This is a nanobody design problem against a metal-binding protein from Photobacterium, possibly one domain of it. Residues are numbered sequentially along each chain.

Target sequence: MNTFHAHDILNLLIESDTPYTLATLKTEVVDKFGADATFYTCKLKDLSIEQLLQFFVEKNKVTINDDIVTANIANMCHH
Starting nanobody, the first baseline: EVQLVESGGGVVQPGGSLRLSCVASRIDFSNSLLAWYRQTPGNQRDWLATINSGGGAQYADSVKGRFTVSRDNAKNTVYLQMNSLRPEDTALYYCRDVLFDYWGQGTLVTVSS

Co-folded model of the target and the binder:
């Protein structure tokens, strides 16, 4: 089972030319990282994509409205 | 099993107010991202508001200033306070656990003179 840094998901969002929905983001995550991928931060590990997104929303790194996933660029600088 | 149960719908005159409730069970409520939607017959569900675990809220332009979403984590309940209601607000109103895609069955709001 492969584990990846949470920042890899933030980079996907920042670098994308088109907005992700939850559905398209989850599909892309499976395609790039595998269906069983987990994610870690400095303090958390073994997060699913749903748990990671929950963490990002909680920390204001990401906003999700009407299924559109948006990275909050101003909050990225405080990594 | 996860359940989301909306209540508080009813018939109200234009300019009136209603408060909807959604009680959640068997979810990690205090960490959840919750949203309200509404649906009229023959149309897709329209997003209205989203509230994060810390209480931060976002609103669709069509309801901004009239609707307020709030949550009470001790009661596993999310609320939608609807003020200055208009006939076009007539719809079936749903709550949703956004990240895990759980939906309630809806509560009907009718705004008519």
């Amino acid at each position: 089972m492969n584990t990846f840094h949470a920042h890899d998901i933030l980079n996907l969002l920042i670098e994308s030319d088109t907005p992700y929905t939850l559905a398209t983001l989850k599909t892309e995550v499976v395609d790039k990282f595998g269906a069983d991928a987990t994610f870690y931060t400095c303090k958390l590990k073994d997060l699913s994509i749903e748990q990671l997104l929950q963490f990002f929303v909680e920390k204001n790194k990401v906003t999700i409205n009407d299924d559109i996933v948006t990275a909050n660029i101003a909050n990225m600088c405080h990594h | 099993e996860v359940q989301l149960v909306e209540s508080g719908g009813g018939v109200v005159q234009p300019g009136g107010s209603l408060r909807l409730s959604c009680v959640a069970s068997r979810i990690d409520f205090s960490n959840s991202l919750l949203a309200w939607y509404r649906q009229t017959p023959g149309n897709q569900r329209d997003w209205l508001a989203t509230i994060n675990s810390g209480g931060g809220a976002q609103y669709a332009d069509s309801v901004k200033g009239r609707f307020t979403v709030s949550r009470d984590n001790a009661k596993n309940t999310v609320y939608l306070q609807m003020n200055s209601l208009r006939p076009e607000d007539t719809a079936l109103y749903y709550c949703r656990d956004v990240l895990f895609d759980y939906w309630g069955q809806g509560t009907l709001v009718t705004v008519s003179s």

Computation, not experiment, supplied every structure here and every verdict on whether a mutation raises, lowers or preserves binding.

Problem: Leu99 and Phe100 sit side by side in the binder's CDR3. Leu99 packs against the target's Leu53 and Gln54, and its backbone hydrogen-bonds to Lys26; Phe100 packs against Glu50. Can you tell me whether Leu99 to Tyr with Phe100 to Leu improves or worsens binding to the target?

Solution: It worsens it, by prediction. The model finds no reliable placement for either new side chain. Perhaps Tyr is too bulky and too polar for Leu99's place, but the pair was changed together, so the blame can't be divided. The baseline stays.

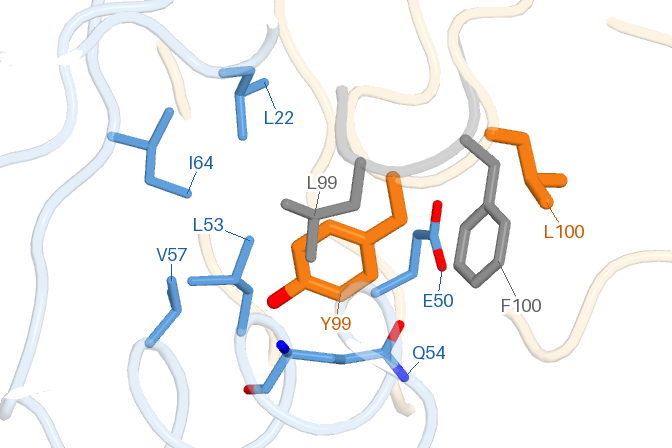
Leu99 to Tyr and Phe100 to Leu, laid onto the earlier design's pose, near target Glu50, Leu53 and Gln54; old side chains are gray, new ones orange, target residues blue. Dashes in these pictures mark polar contacts in a single prediction; only those that persist from model to model count as bonds in the text.

Problem: Keep Phe100, and turn to Asn52 in CDR2, which only grazes the target's Val57 and Asn60. Could Asn52 to Ser, together with Leu99 to Arg, weaken the interaction with the target? Leu99 still has its packing on Leu53 and Gln54 and its backbone bond to Lys26.

Solution: Yes, it likely weakens it. Neither new residue gets a dependable position. A plausible reason is that Arg brings charge to a spot where Leu had greasy contact with Leu53. The baseline is unchanged.

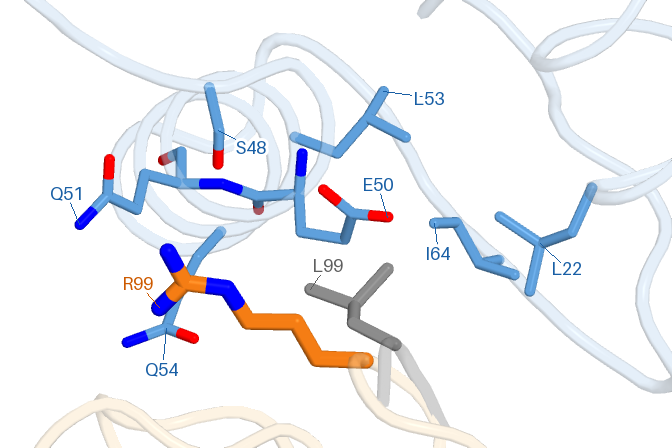
Leu99 to Arg, laid onto the earlier design's pose, with target Leu53, Gln54 and Glu50 among the residues drawn.

Problem: Val98, also in CDR3, has only light contact with the target's Leu22, Ile64 and Asp67. Its neighbor Phe100 lies against Glu50. Rate Val98 to Leu plus Phe100 to Asn as positive, negative, or null for affinity.

Solution: Negative, most likely. The model can't settle either side chain. Asn is smaller than Phe and lacks its aromatic ring, which may cost contact near Glu50, though the Val98 mutation could share the fault. We keep the baseline.

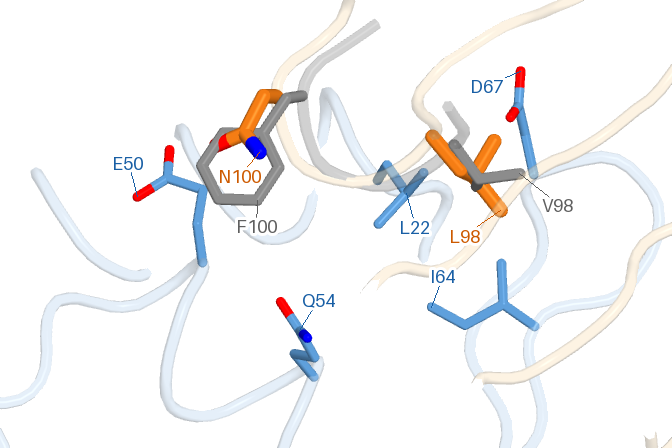
Val98 to Leu and Phe100 to Asn, with target Leu22, Glu50, Gln54, Ile64 and Asp67.

Problem: Ser32 in CDR1 lightly touches the target's Gln54, the same residue Leu99 packs against from CDR3. Would ordering Ser32 to Leu with Leu99 to Ser give me a better binder than I have now?

Solution: No, a worse binder is predicted. This mutant puts a greasy residue at 32 and a small polar one at 99, and neither is placed with confidence. Losing Leu99's nonpolar bulk beside Leu53 is a likely cost, but the mutant doesn't isolate it. The baseline holds.

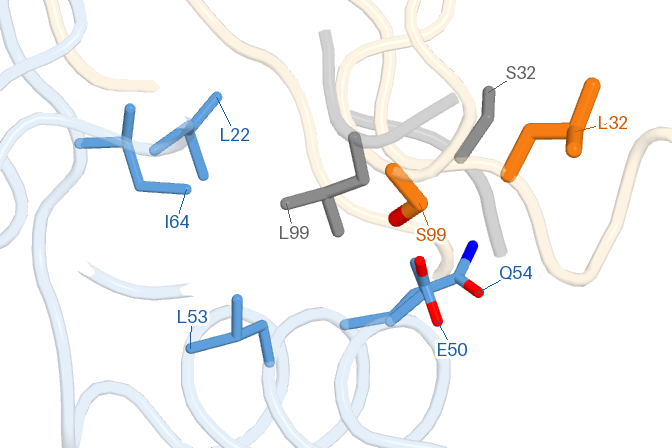
Ser32 to Leu and Leu99 to Ser, with target Leu22, Glu50, Leu53, Gln54 and Ile64.

Problem: Now a single mutation. Ser53 in CDR2 makes slight contact with the target's Glu58, an acidic helix residue. Were the binder to carry Ser53 to Arg, how would it fare against the target relative to the baseline?

Solution: Likely worse. Opposite charges attract, so you might expect Arg to reach for Glu58, yet the model offers no trustworthy pose that shows it doing so. The contacts don't tell us why the mutant falls short. The baseline remains.

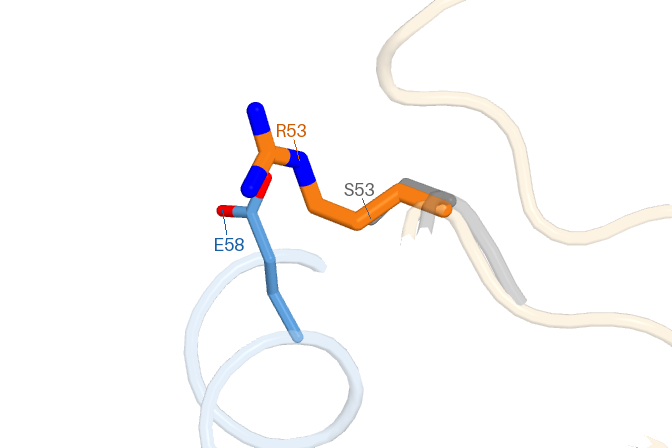
Ser53 to Arg, laid onto the earlier design's pose, with target Glu58.

Problem: Back to CDR2's Asn52, beside the target's Val57 and Asn60, and CDR3's Leu99, packed on Leu53 and Gln54 with its backbone bonded to Lys26. Following Asn52 to His and Leu99 to Lys, how does the binder compare with the baseline in its binding to the target?

Solution: It is predicted to bind worse. Both new side chains are left without a clear position. Lys at 99 is charged where Leu was nonpolar, and the target's own Lys26 is close by, so repulsion may add to the loss. His52 can't be excluded as a cause. The baseline carries on.

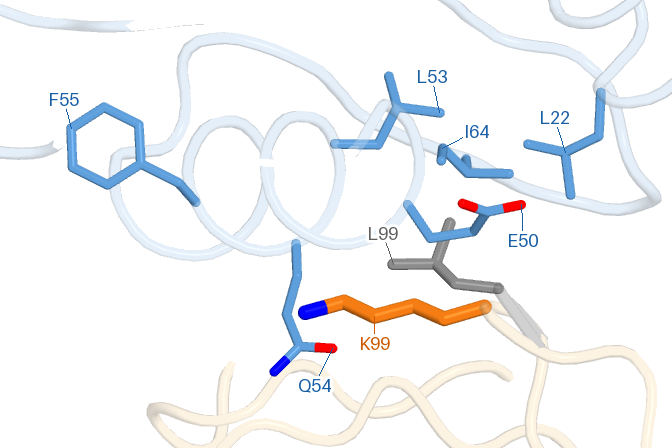
Leu99 to Lys, laid onto the earlier design's pose, with target Leu53, Gln54, Phe55 and Glu50 among the residues drawn.

Problem: Consider neighbors in CDR3. Val98 brushes the target's Leu22, Ile64 and Asp67, while Leu99 has the packing and backbone bond we've described. Can you tell me whether Val98 to Leu with Leu99 to Asn improves or worsens binding to the target?

Solution: The prediction is that it worsens it. No firm pose emerges for either residue. Asn is uncharged, so charge alone can't be what troubles position 99; polarity beside Leu53 is the likelier thread. Val98 to Leu again has a partner, so its own effect stays unknown. The baseline doesn't move.

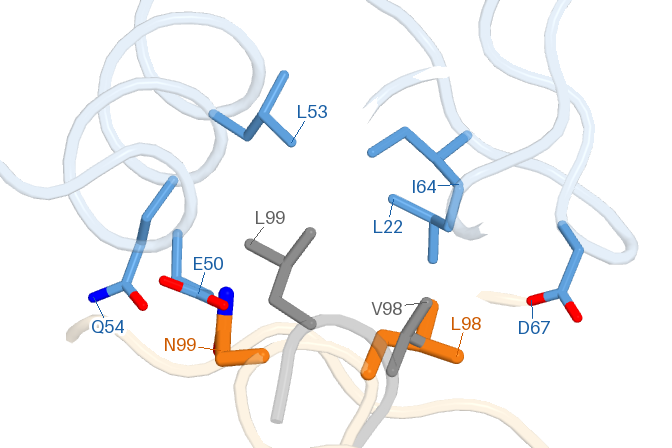
Val98 to Leu and Leu99 to Asn, laid onto the earlier design's pose, with target Leu22, Leu53, Gln54 and Asp67 among the residues drawn.

Problem: Phe100 in CDR3 packs against the target's Glu50, an acid. Could Phe100 to Arg, made alone, weaken the interaction with the target?

Solution: Yes, it likely weakens it. A positive charge next to Glu50 sounds attractive on paper, but the model doesn't resolve where Arg100 goes, and no salt bridge can be claimed. Any gain in charge apparently fails to repay the lost aromatic packing. The baseline is kept.

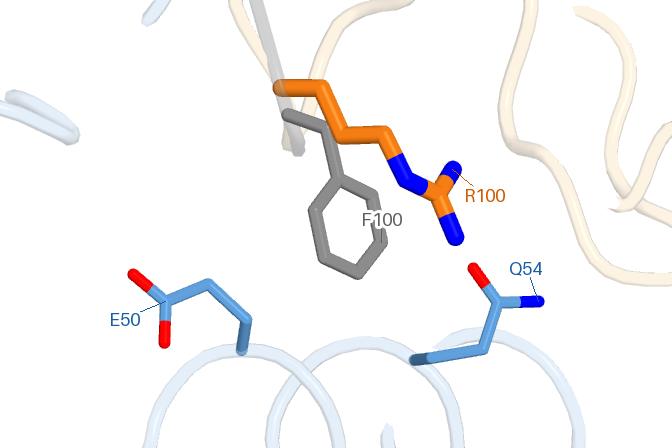
Phe100 to Arg, with target Glu50 and Gln54.

Problem: Ser32 in CDR1 sits lightly by the target's Gln54; Leu99 in CDR3 packs there and on Leu53, with its backbone bonded to Lys26. Rate Ser32 to Asn plus Leu99 to Arg as positive, negative, or null for affinity.

Solution: Negative, most likely. Arg99 has now failed beside two different partners, with no dependable pose either time. That fits the idea that a charged side chain suits this nonpolar spot poorly, although Asn32 may contribute. The baseline stays in place.

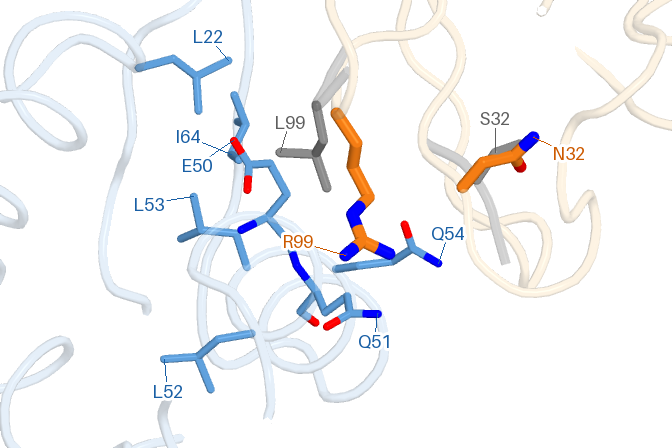
Ser32 to Asn and Leu99 to Arg, laid onto the earlier design's pose, with target Glu50, Leu53 and Gln54 among the residues drawn.

Problem: Phe100 once more, alone, and still resting on the target's Glu50. Would ordering Phe100 to Lys give me a better binder than I have now?

Solution: No, an equivalent binder is the prediction. Lys100 holds no lasting contact with the target, yet the mutant keeps pace. Its charge is at least compatible with Glu50, but Arg shares that charge and did worse, so the contacts don't explain the difference. A tie changes nothing: Phe100 stays in the baseline.

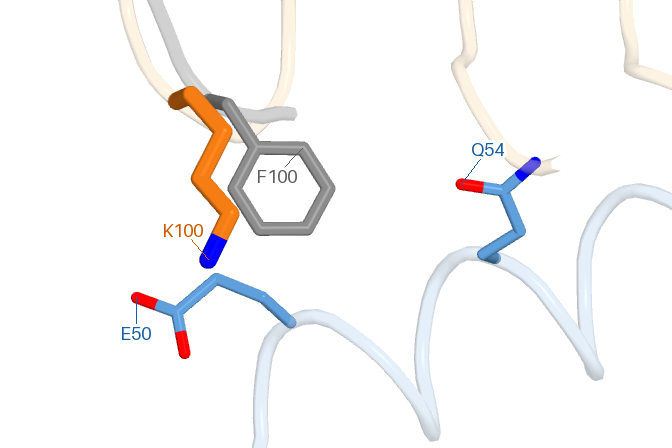
Phe100 to Lys, with target Glu50 and Gln54.

Problem: Gln58, at the far end of CDR2, packs on the target's Asn65, a strand residue. Were the binder to carry Gln58 to Asp, how would it fare against the target relative to the baseline?

Solution: Likely far better. Asp58 still packs on Asn65 and now hydrogen-bonds to it, and the binder's Thr50 gains a hydrogen bond to the same residue. A compact acid is a good hydrogen-bonding partner for an amide such as Asn, which probably accounts for much of the gain. Asp58 enters the baseline.

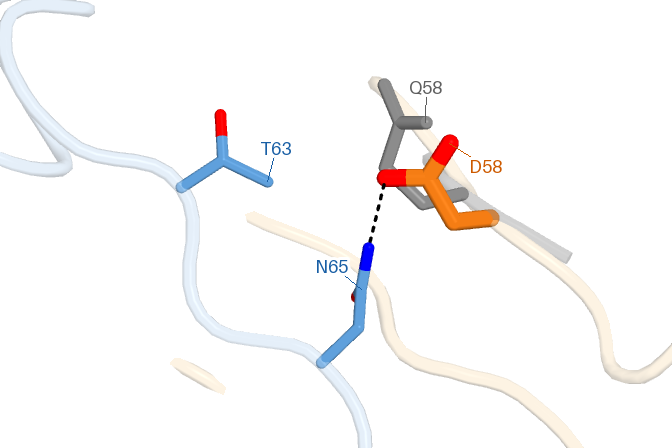
Gln58 to Asp, with target Thr63 and Asn65.

Problem: Arg26, at the start of CDR1, has no steady contact with the target; Phe100 packs on Glu50. Following Arg26 to Ile and Phe100 to Ser, how does the binder compare with the new baseline in its binding to the target?

Solution: It is expected to bind worse. Ile26 touches the target no more than Arg26 did, and Ser100 loses the hold on Glu50. Ser is small and has no ring to pack, a likely part of the cost, though the mutations were not separated. The Asp58 design remains the baseline.

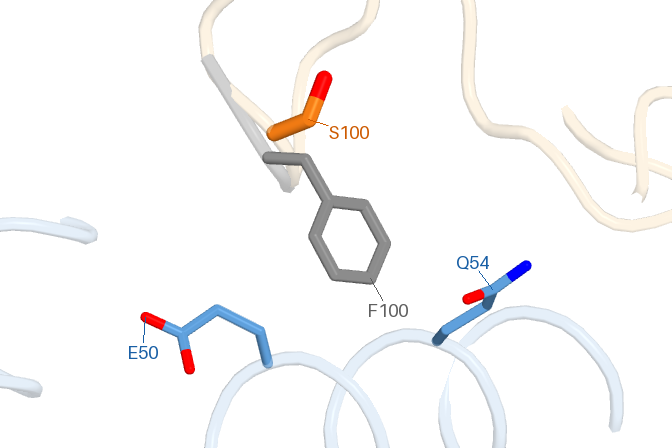
Phe100 to Ser, with target Glu50 and Gln54.

Problem: What about a ring that is smaller and more polar? Phe100 still lies on the target's Glu50. Can you tell me whether Phe100 to His improves or worsens binding to the target?

Solution: It worsens it, the model suggests. His100 leaves Glu50 and just grazes Gln54, while the binder's Asn31 loses its packing on Gln54. So being aromatic isn't enough; His's smaller, more polar ring probably packs less well than Phe's. The baseline is untouched.

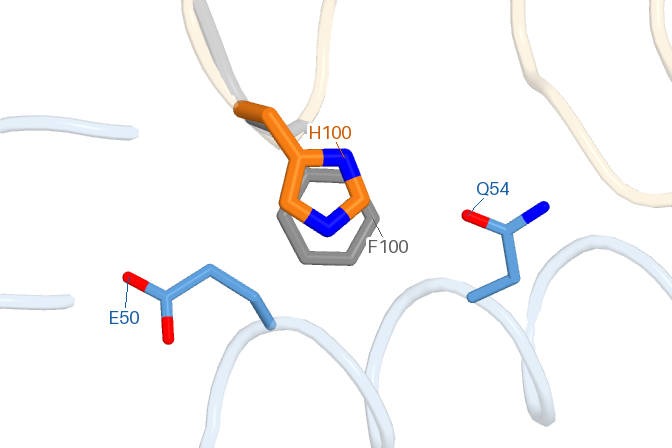
Phe100 to His, with target Glu50 and Gln54.

Problem: Asn31 in CDR1 packs on the target's Gln54 and hydrogen-bonds to it through its backbone. Leu99 in CDR3 packs on Leu53 and Gln54. Could Asn31 to Arg, together with Leu99 to Ile, weaken the interaction with the target?

Solution: Unlikely; it should strengthen it. Arg31 keeps its packing on Gln54 and forms a salt bridge with Glu58. Ile99 packs on Glu50, Leu53, Gln54 and Ile64, with a backbone hydrogen bond to Lys26. Opposite charges at one site and nonpolar contact at the other both make sense, but the credit is shared. Both mutations join the baseline.

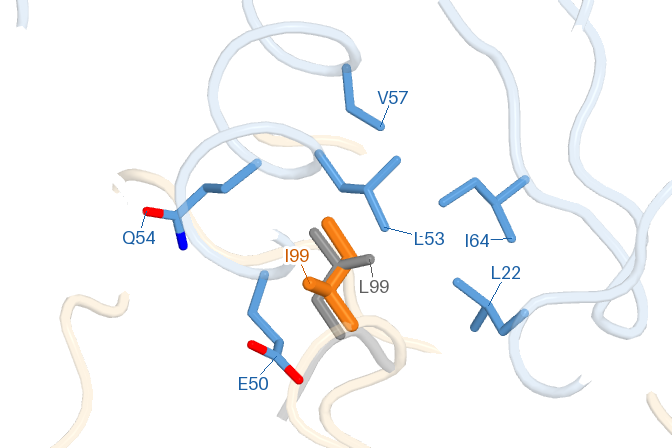
Leu99 to Ile, with target Leu22, Glu50, Leu53, Gln54, Val57 and Ile64.

Problem: Leu33 in CDR1 packs on the target's Val57 and Ile64. Ile99 covers Ile64 too, along with Glu50, Leu53 and Gln54. Rate Leu33 to Val plus Ile99 to Val as positive, negative, or null for affinity.

Solution: Negative, most likely, and by a wide margin. Val33 keeps Val57 and Val99 keeps its other contacts, including the backbone bond to Lys26, but both let go of Ile64. Val is smaller than Leu or Ile, so the trimmed side chains probably leave nonpolar surface uncovered. Which matters more is unresolved. The baseline stands.

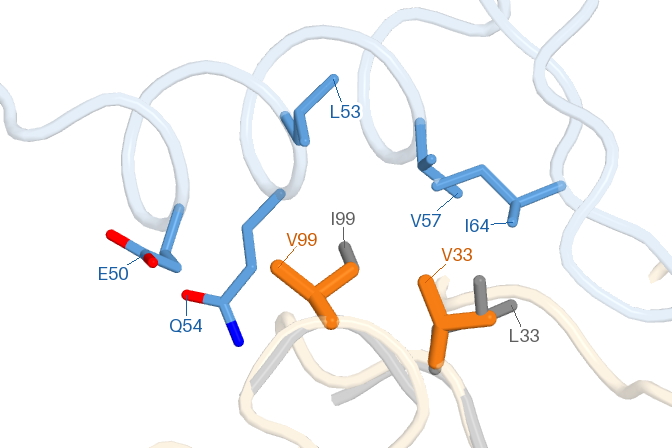
Leu33 to Val and Ile99 to Val, with target Glu50, Leu53, Gln54, Val57 and Ile64.

Problem: Arg31 in CDR1 now packs on the target's Gln54 and bridges to Glu58. Would ordering Arg31 to Tyr give me a better binder than I have now?

Solution: No, a worse binder, according to the prediction. Tyr31 packs on Glu58 and its backbone hydrogen-bonds to Gln54, but the salt bridge is gone. Tyr has no positive charge to offer the acid, the likely reason it trails. Arg31 stays in the baseline.

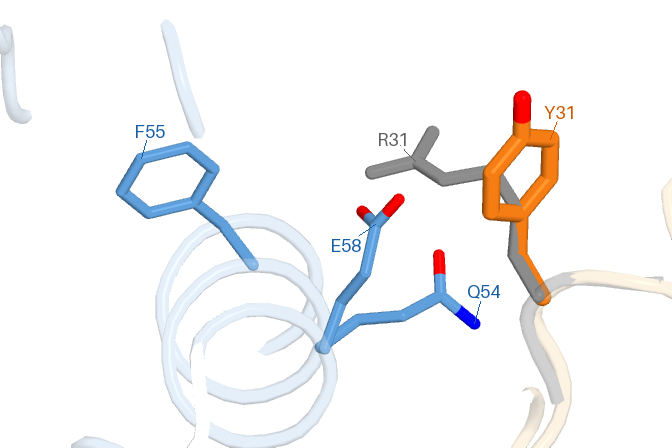
Arg31 to Tyr, with target Gln54, Phe55 and Glu58.

Problem: Two residues at the margins: Ser32 in CDR1, lightly touching the target's Gln54, and Asn52 in CDR2, lightly touching Val57 and Asn60. Were the binder to carry Ser32 to Ala and Asn52 to Gln, how would it fare against the target relative to the baseline?

Solution: Likely better. Yet Ala32 and Gln52 make the same faint contacts as the residues they replace, so the contacts don't explain the gain, nor show which mutation earns it. Both are carried into the baseline.

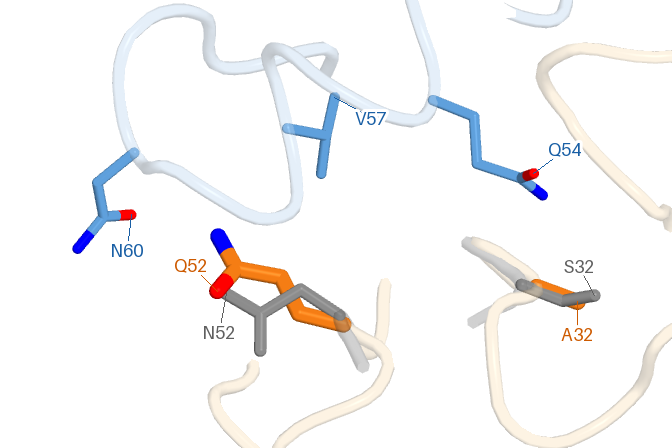
Ser32 to Ala and Asn52 to Gln, with target Gln54, Val57 and Asn60.

Problem: Leu33 in CDR1 packs on the target's Val57 and Ile64, and Arg96, at the start of CDR3, forms a salt bridge with Asp67. Following Leu33 to Met and Arg96 to Leu, how does the binder compare with the baseline in its binding to the target?

Solution: It is predicted to bind far worse. Neither replacement has a convincing pose. Leu96 can't pair with the acidic Asp67, a probable loss, but Met33 changes at the same time and may matter as well. The baseline survives.

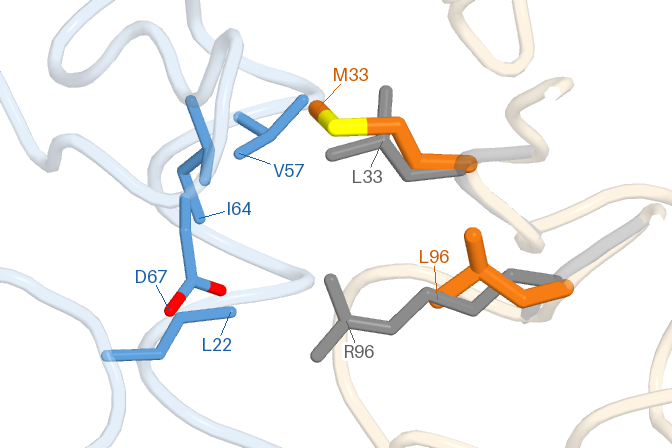
Leu33 to Met and Arg96 to Leu, laid onto the earlier design's pose, with target Leu22, Val57, Ile64 and Asp67.

Problem: Take Arg96 by itself, with its salt bridge to the target's Asp67. Can you tell me whether Arg96 to Ser improves or worsens binding to the target?

Solution: It worsens it, in the model's estimate. Ser96 has no steady contact with the target, and Arg31's hydrogen bond to Gln54 disappears. Val98 gains packing on Leu22 and Phe100 on Gln51, evidently without making up the difference. An uncharged Ser can't replace the salt bridge, the likely main cost. The baseline keeps Arg96.

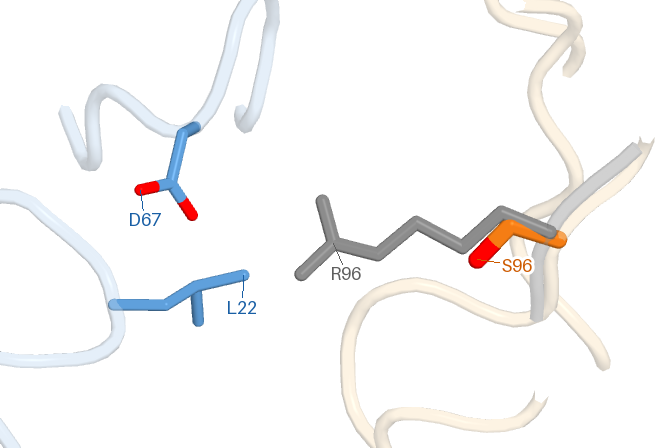
Arg96 to Ser, with target Leu22 and Asp67.

The overall best is therefore the baseline carrying Asn31 to Arg, Ser32 to Ala, Asn52 to Gln, Gln58 to Asp and Leu99 to Ile, predicted to bind far better than the starting nanobody.

Final sequence: EVQLVESGGGVVQPGGSLRLSCVASRIDFSRALLAWYRQTPGNQRDWLATIQSGGGADYADSVKGRFTVSRDNAKNTVYLQMNSLRPEDTALYYCRDVIFDYWGQGTLVTVSS

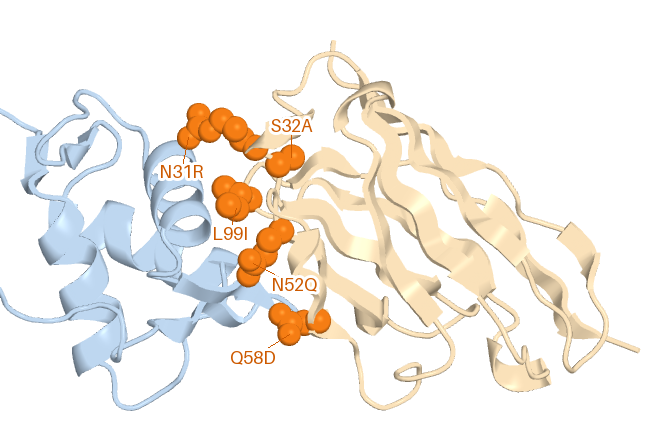
The whole final complex, target pale blue and binder pale orange, with the side chains that differ from the start as orange spheres.

So what does this target want from a binder? The predictions favor a nonpolar center with charged and polar contacts around it. At 99, use a branched nonpolar residue, with Ile the best seen; every polar or charged replacement there lost, though always alongside another mutation. At 33, keep Leu, since the mutants with Val or Met fell far behind, again with partners. At 96, keep Arg for Asp67. At 31, Arg suits Glu58 and is favored over Tyr. At 58, Asp serves Asn65, the clearest single gain. At 100, Phe is the safe choice beside Glu50: Lys tied, while Arg and His lost. Gln52 and Ala32 came as a helpful pair, for reasons the contacts don't reveal. Avoid Arg at 53, avoid trimming the nonpolar center, and don't assume that a charge placed near an opposite charge will find it.